The target was a J domain-containing protein from Synechococcus.

Target sequence: MPGISERELSTALNAATDHWVNLYGTTANEAVLEAAMVWLGQDIWPQSDQAEGRPFTWSALEHWILECAPSWPAGPPSFERVMVAAGLLEDPFSTATLCIRLPTLIRRFVHRFRRRRQGTSFQTLEHTMTLQGALKVLEIPFVAGERLTLKRIREAYREQAQLHHPDSGGSADTMRRLNEAYQLLKELYRKSA

Starting minibinder sequence: SLSEFRILLIEMQIASGDEPFSKSEKDMLGEIEDPYILMFGDSDIDPAEALKIIVKTQAFKELLEEMKKEEPDDYKKFVKKLNDFLEALN

In silico complex, binder last:
């Protein structure tokens, strides 16, 4: 069975770490590791010959890795180990090219991470159109660099509600729009207070 | 938090005033969220500080290069809007 040398393995682990730091300026955190483990178990492991229809576990993967990479480092899972493991699972015979393949593997992980997330760019775009409308309804002047607060939103709502209250000659339709705008802004800015 | 960061990106769109963001510019705003999540997760970092860090990363530079190739006119408009907003945050 072809195997990866200790030198090749160490170089690959360092290449994965270095590529991530080059992209983001920091080492992978626990959230990145968790996402990478999900990606490995859902996208890589099931397509490998080593799965044999079994569900992914880190232990099962390490059992196989130690057969082809006896110098596999001891210790807990890490981002670089997940990426190197993914490369070995996809092509256990092309160990000499593993370092060159790691940037592509990392890119595939990042792209899959983006698709797996709910509340992505499409959700933000739709809320932008609604939020811009809400600010316009409340007549909140927006100054770049000035952060909008719940206090300011509440003050704007009270002012508009007083001006447009049916008792002051306003319409029920206008009050409904004011209330809707206020509820939207309240929900979005609740965590910033 | 991601929620606060999303609000900051919406505020950038509002700050552009009479020049609305095109579809490709809005798509790029959505792309910026991924570096935030990957770099900061649930940290308490100030969203404006996070944005200033993100725009200096190689990952963001690669996103901009893709935009420049596919939509060069919108790329120029987006970069101007982004830089103006970053200056306003100082």
């Amino acid at each position: 069975m072809p195997g990866i040398s200790e030198r090749e393995l160490s170089t690959a682990l360092n290449a994965a770490t270095d590529h991530w730091v080059n992209l983001y300026g920091t080492t992978a955190n626990e959230a990145v590791l968790e996402a990478a483990m999900v990606w490995l178990g859902q996208d890589i492991w099931p397509q490998s010959d080593q799965a044999e229809g079994r569900p992914f576990t880190w232990s099962a993967l390490e059992h196989w890795i130690l057969e082809c990479a006896p110098s596999w480092p001891a210790g807990p899972p890490s981002f670089e180990r997940v990426m190197v493991a993914a490369g070995l699972l996809e092509d256990p015979f092309s160990t000499a090219t593993l370092c060159i393949r790691l940037p592509t593997l990392i890119r595939r992980f990042v792209h899959r991470f983006r698709r797996r997330r709910q509340g992505t760019s499409f959700q933000t775009l739709e809320h932008t159109m609604t939020l811009q409308g809400a600010l316009k309804v409340l007549e909140i002047p927006f100054v770049a660099g000035e952060r909008l607060t719940l206090k300011r939103i509440r003050e704007a709502y009270r002012e508009q509600a007083q001006l447009h209250h049916p008792d002051s000659g306003g319409s029920a339709d206008t009050m409904r729009r004011l209330n809707e705008a206020y509820q939207l802004l309240k929900e979005l800015y609740r965590k910033s207070a | 938090s991601l929620s606060e960061f999303r609000i900051l990106l919406i505020e950038m769109q509002i700050a552009s005033g009479d020049e609305p963001f095109s579809k490709s510019e809005k798509d790029m705003l959505g792309e910026i969220e991924d570096p935030y999540i990957l770099m900061f997760g649930d940290s308490d970092i100030d969203p404006a500080e996070a944005l200033k860090i993100i725009v200096k990363t190689q990952a963001f530079k690669e996103l901009l290069e893709e935009m420049k190739k596919e939509e060069p006119d919108d790329y120029k408009k987006f970069v101007k809007k982004l830089n103006d907003f970053l200056e306003a945050l100082n």

All structures and binding effects described here were predicted, and none were measured.

The first variant, M39W, changed a methionine in binder helix 2 that lay against target Tyr24. Modelling said it greatly weakened the interface, so the starting design remained the parent sequence. No reliable binding pose emerged, perhaps because the rigid indole could not fit where flexible methionine had.

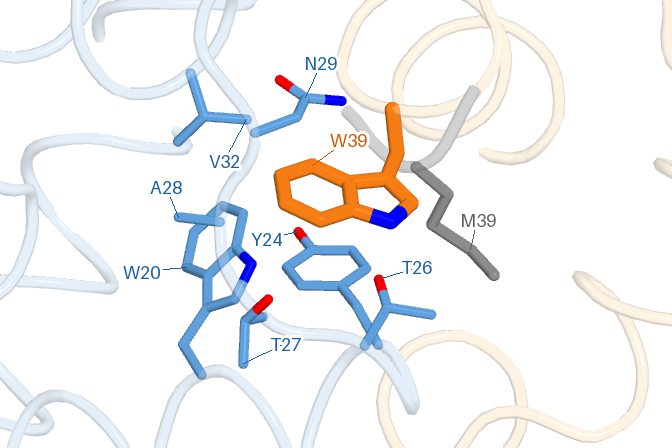
M39W is shown near target Trp20 and Tyr24, with the old side chain gray, the new one orange and target residues blue. Here and below, any dashes link polar atoms that lie close in one sampled model; the text counts only contacts that most of the models share.

E62K reversed the charge of a helix 4 glutamate that only grazed target Leu23. Incorporating it was predicted to reduce affinity sharply. The binder's placement became uncertain, which so faint a contact did not explain.

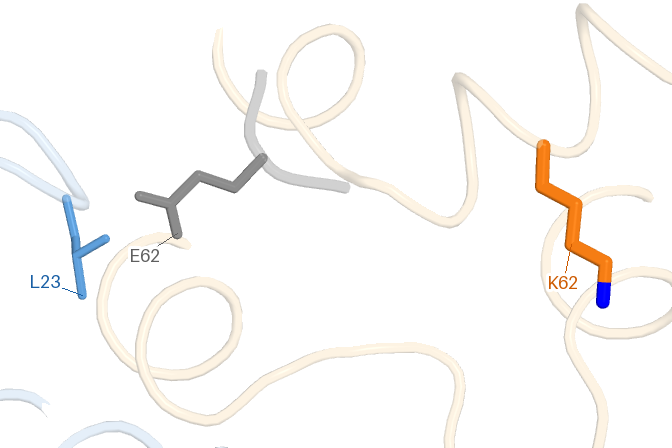
E62K is shown beside target Leu23.

A59Q lengthened a helix 4 alanine that nestled against target Leu23 and Tyr24 and shared a backbone hydrogen bond with Leu23. Benchmarked against the parent sequence, the variant ranked far lower for predicted binding. It gave no convincing complex, suggesting that closely paired backbones left little room for glutamine.

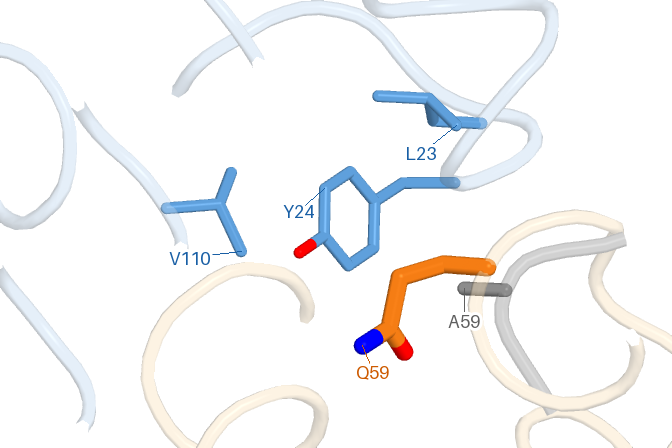
A59Q is shown with target Leu23, Tyr24 and Val110.

I37D replaced a helix 2 isoleucine resting on target Phe113 and Arg117. The computed consequence was much worse binding, with no dependable pose. Aspartate can pair with arginine, but losing nonpolar cover over the phenyl ring probably mattered more.

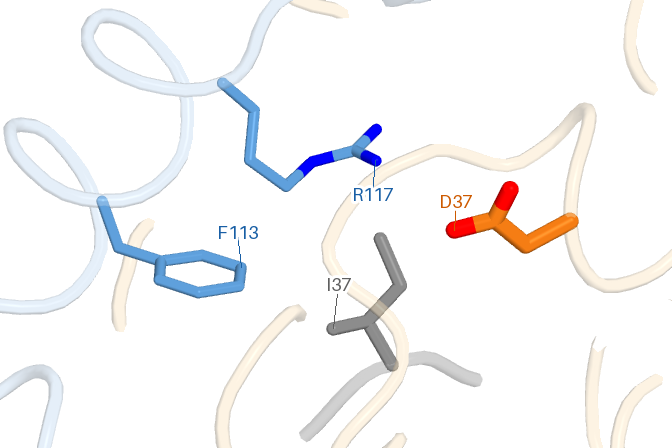
I37D is shown with target Phe113 and Arg117.

D34N neutralized a helix 2 aspartate that touched target Arg114 and formed a salt bridge with Arg117. This variant's predicted binding outperformed that of the parent sequence, and the edit was carried forward. Binder Asn34 lay against target Phe113, Arg114 and Arg117 and hydrogen-bonded to Arg117. An amide costs less to remove from water than a carboxylate, which may have let it approach the ring while keeping a polar bond.

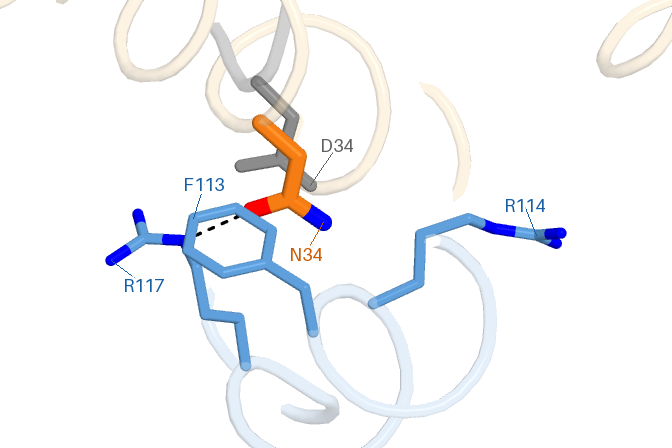
D34N is shown with target Phe113, Arg114 and Arg117.

A15F enlarged a helix 1 alanine in contact with target Ala144. The model indicated a much weaker interface, and the edit was dropped. The binder could not be placed reliably, possibly because the ring crowded the target.

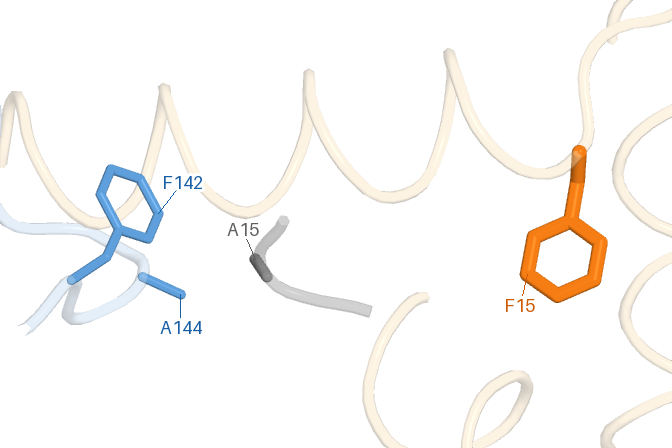
A15F is shown near target Phe142 and Ala144.

E33L+P47I+F85Y spanned helices 2, 3 and 5. Binder Glu33 had formed a salt bridge with target Arg117, Pro47 had brushed target Arg147, and Phe85 had no lasting contact. Together the edits were expected to cut affinity severely. No clear pose remained. Losing the salt bridge was a plausible cause, though no edit was tested alone.

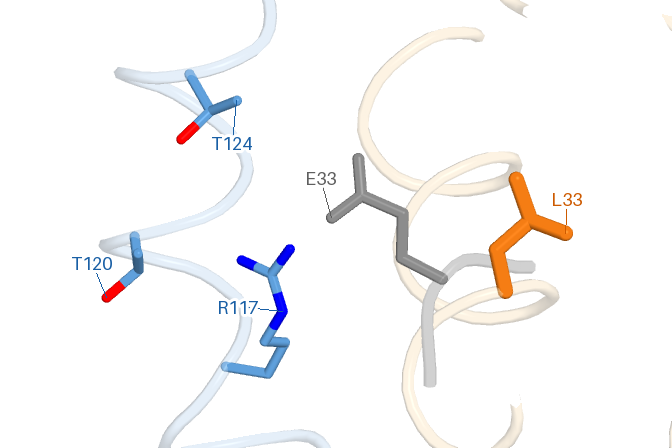
E33L is shown with target Arg117, Thr120 and Thr124.

Q13F+L29K+D44E replaced a helix 1 glutamine hydrogen-bonded to target Thr128, along with a helix 2 leucine and a loop aspartate that lacked steady contacts. Against the parent sequence, the variant ranked far lower for modelled binding. Its docking was unresolved, and either the missing amide or the new charge on helix 2 could have contributed.

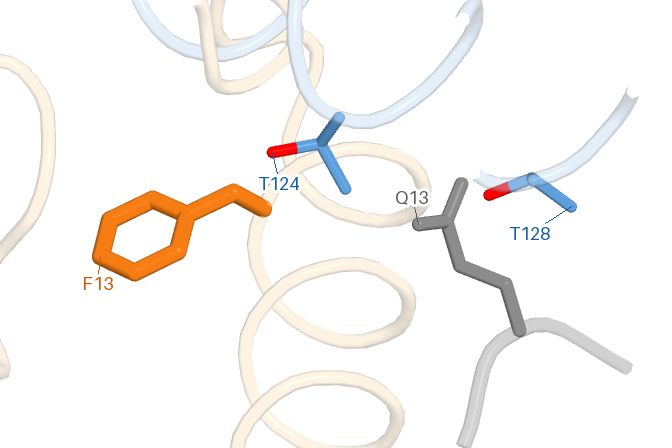
Q13F is shown near target Thr124 and Thr128.

E31N+F40Y+A48Q altered helices 2 and 3. Binder Glu31 had paired with target Arg114, while Phe40 and Ala48 had skimmed target Asn29 and Arg147, respectively. The predicted result was far poorer binding. No trustworthy complex formed, perhaps reflecting the lost salt bridge or added bulk at the rim.

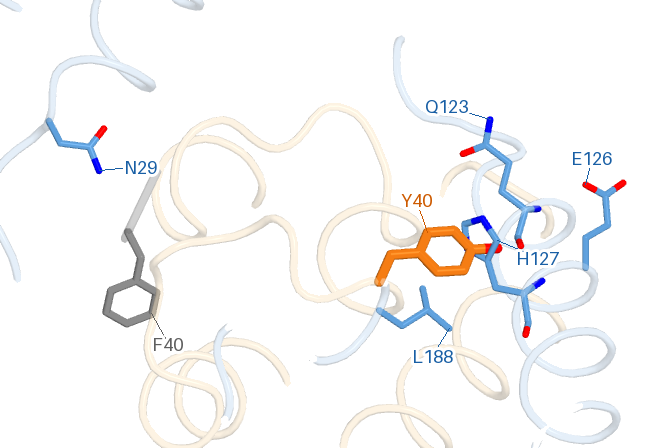
F40Y is shown with target Asn29, Gln123, Glu126 and His127.

D27N+P47L+A48L changed a helix 2 aspartate with no stable target contact and neighboring helix 3 residues that grazed target Arg147. The variant's computed binding fell far short of the parent sequence's. Its pose was uncertain, and these marginal contacts offered no explanation.

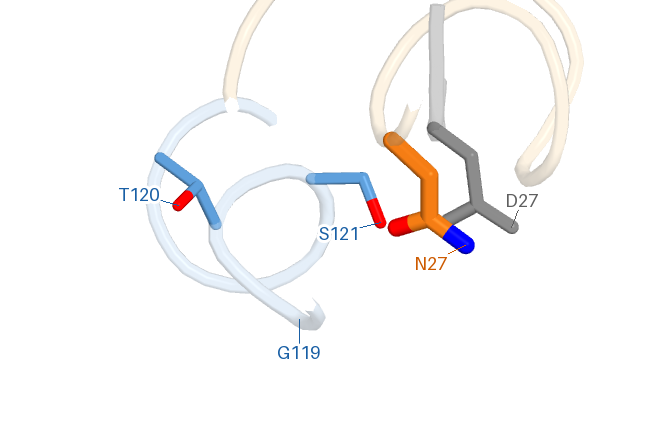
D27N is shown near target Gly119, Thr120 and Ser121.

Q13E+I14L+P35I altered helices 1 and 2. Binder Gln13 had hydrogen-bonded to target Thr128, Ile14 had rested on target Leu131, Gln132 and Phe142, and Pro35 had just reached target Tyr24. Modelling said the interface strengthened, and this variant became the parent sequence.

The binder shifted, with Ile35 now against target Tyr24 and binder Leu9 and Leu29 against target Phe122. Binder Glu13 only brushed that phenylalanine, and Leu14 had no steady partner. Binder Ile10 left target Thr128, and Glu11 lost its bonds to target Arg147 and Tyr189. Better nonpolar packing and the removal of a helical proline may have outweighed these losses, but no single edit could be credited.

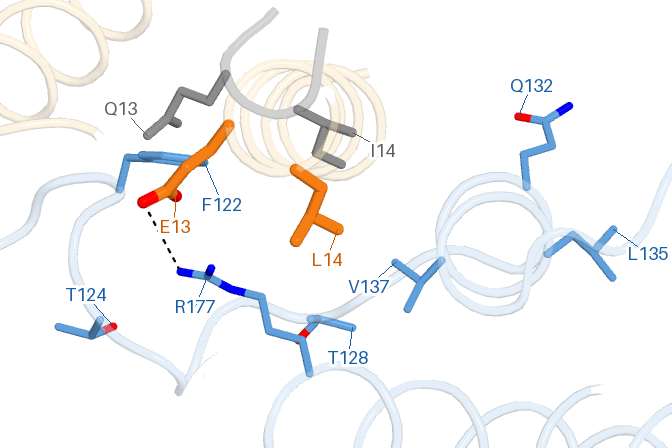
I14L and Q13E are shown with target Phe122, Thr128, Gln132 and Leu135.

E33K+L38N+Q58S involved helices 2 and 4. Binder Glu33 had paired with target Arg117, Leu38 had sat among target Trp20, Tyr24, Val32 and Phe113, and Gln58 had met target Leu23 through packing and a backbone hydrogen bond. Incorporating these edits was predicted to reduce affinity greatly. No credible pose was found, plausibly because lysine faced a positive charge and asparagine entered a hydrophobic pocket.

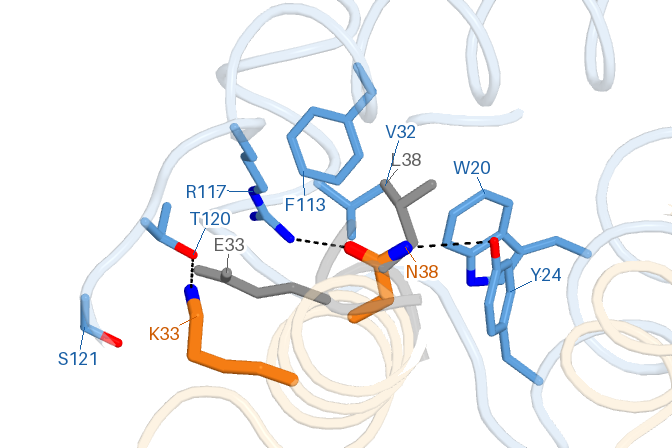
L38N and E33K are shown with target Trp20, Tyr24, Val32, Phe113 and Arg117.

I7K+L9G+I10Q changed helix 1, where Ile7 had no regular contact and Leu9 and Ile10 leaned on target Phe122. Benchmarked against the parent sequence, the variant ranked lower for predicted binding. The pose moved, none of the new residues held a contact, and binder Leu29 also left target Phe122. The hydrophobic cluster around that ring had probably been helping.

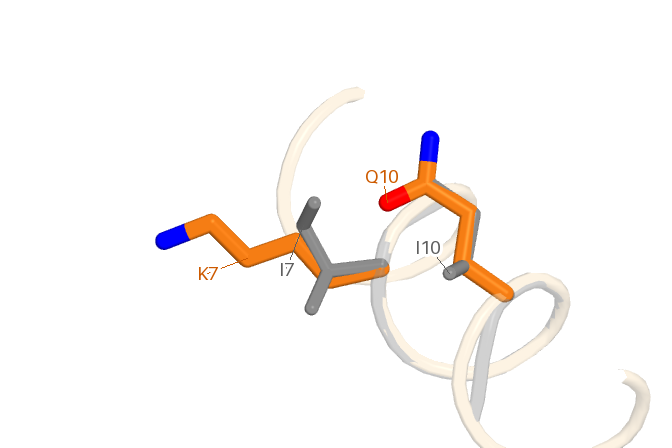
I10Q and I7K are shown, with no target residue near enough to draw.

R6Y+N34F+E62D spanned helices 1, 2 and 4. Binder Arg6 had sat near the like-charged target Arg117, Asn34 had touched target Phe113 and hydrogen-bonded to that same arginine, and Glu62 now bridged to target Arg107. The computed consequence was worse binding.

Binder Tyr6 hydrogen-bonded to the backbone of target Ser121 and Phe122, and binder Phe34 spread across target Val110, Phe113, Arg114 and Arg117. However, the asparagine's hydrogen bond was gone, the shorter Asp62 lost the salt bridge, and binder Ile37 slipped off target Phe113. The added contacts apparently did not repay those losses.

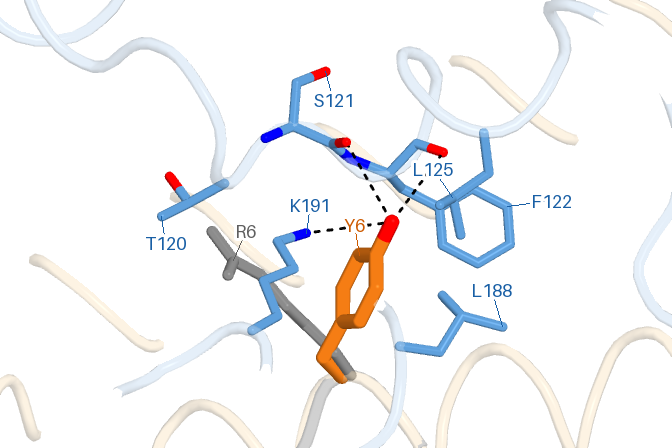
R6Y is shown with target Ser121, Phe122, Leu125 and Leu188.

I35Y+G41Q+A59Y enlarged a helix 2 isoleucine lying on target Tyr24, a loop glycine grazing target Asn29, and the helix 4 alanine against target Leu23 and Tyr24. The variant's modelled binding greatly underperformed that of the parent sequence. It lacked a reliable pose, consistent with the crowding inferred for A59Q, although the other edits may have contributed.

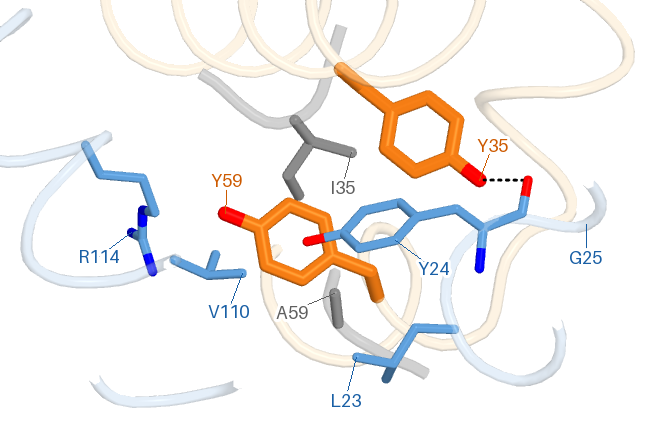
A59Y and I35Y are shown with target Leu23, Tyr24, Val110 and Arg114.

I10V+N34I+M39F changed helices 1 and 2. Binder Ile10 had touched target Phe122, Asn34 had engaged target Phe113 and Arg117, and Met39 had rested on target Tyr24 while its backbone bonded to target Asn29. The model indicated a far weaker interface and could not settle on a pose. As with M39W, a ring may have fitted poorly, and isoleucine could not supply asparagine's side-chain hydrogen bond.

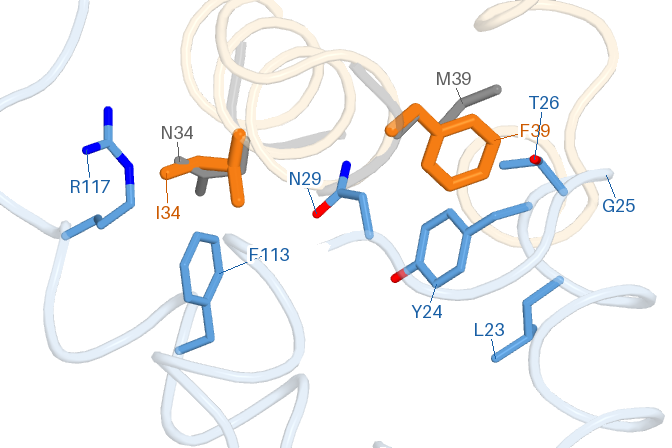
M39F and N34I are shown with target Tyr24, Asn29, Phe113 and Arg117.

K81R exchanged a helix 5 lysine that had no persistent target contact. Incorporating it was expected to leave affinity about the same, and it was not kept. Arginine found no partner either, as seemed reasonable for a conservative edit outside the interface.

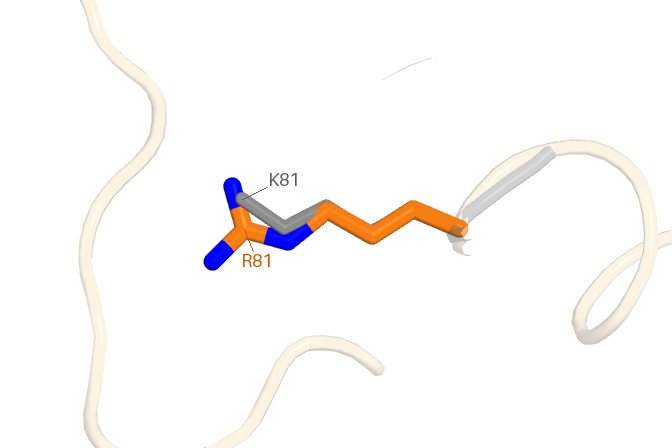
K81R is shown, with no target residue near enough to draw.

S3Y enlarged a helix 1 serine that had no steady target contact. Compared with the parent sequence, the variant ranked about equally for predicted binding and was not adopted. Binder Tyr3 reached target Lys191 and Ser192, but contacts so near the chain's end probably added little.

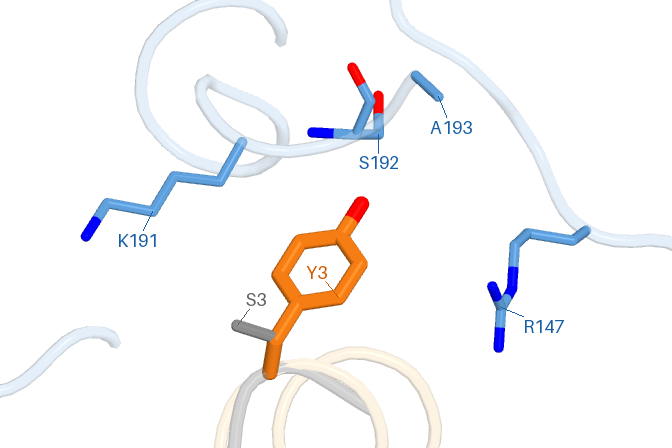
S3Y is shown with target Arg147, Lys191, Ser192 and Ala193.

The best design carried Q13E+I14L+D34N+P35I and was predicted to bind far better than the starting design.

Final sequence: SLSEFRILLIEMELASGDEPFSKSEKDMLGEIENIYILMFGDSDIDPAEALKIIVKTQAFKELLEEMKKEEPDDYKKFVKKLNDFLEALN

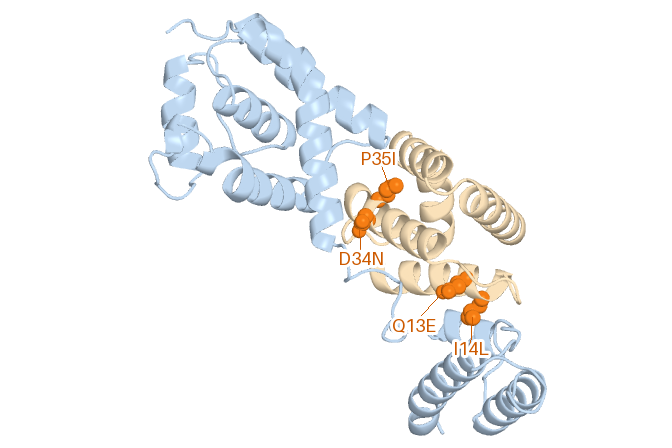
The final complex is shown with the target pale blue, the binder pale orange and the side chains changed from the start as orange spheres.

The predictions favored an aliphatic face on binder helix 2: Leu38 among target Trp20, Tyr24, Val32 and Phe113, Ile35 and Met39 on target Tyr24, and Ile37 on target Phe113. They also favored a small residue at binder position 59, where the backbone met target Leu23, and nonpolar side chains at binder positions 9, 10 and 29 around target Phe122.

Around this core, they favored a neutral, hydrogen-bonding amide at binder position 34 and acids facing the target's arginines: binder Glu31 and Glu66 with target Arg114, Glu33 with target Arg117, and Glu62 with target Arg107. They argued against an aromatic ring at binder position 39, bulk at 15 or 59, an acid at 37 and lysine at 62. Less directly, from combined edits, they argued against making position 38 polar or giving up the acids at 31 and 33.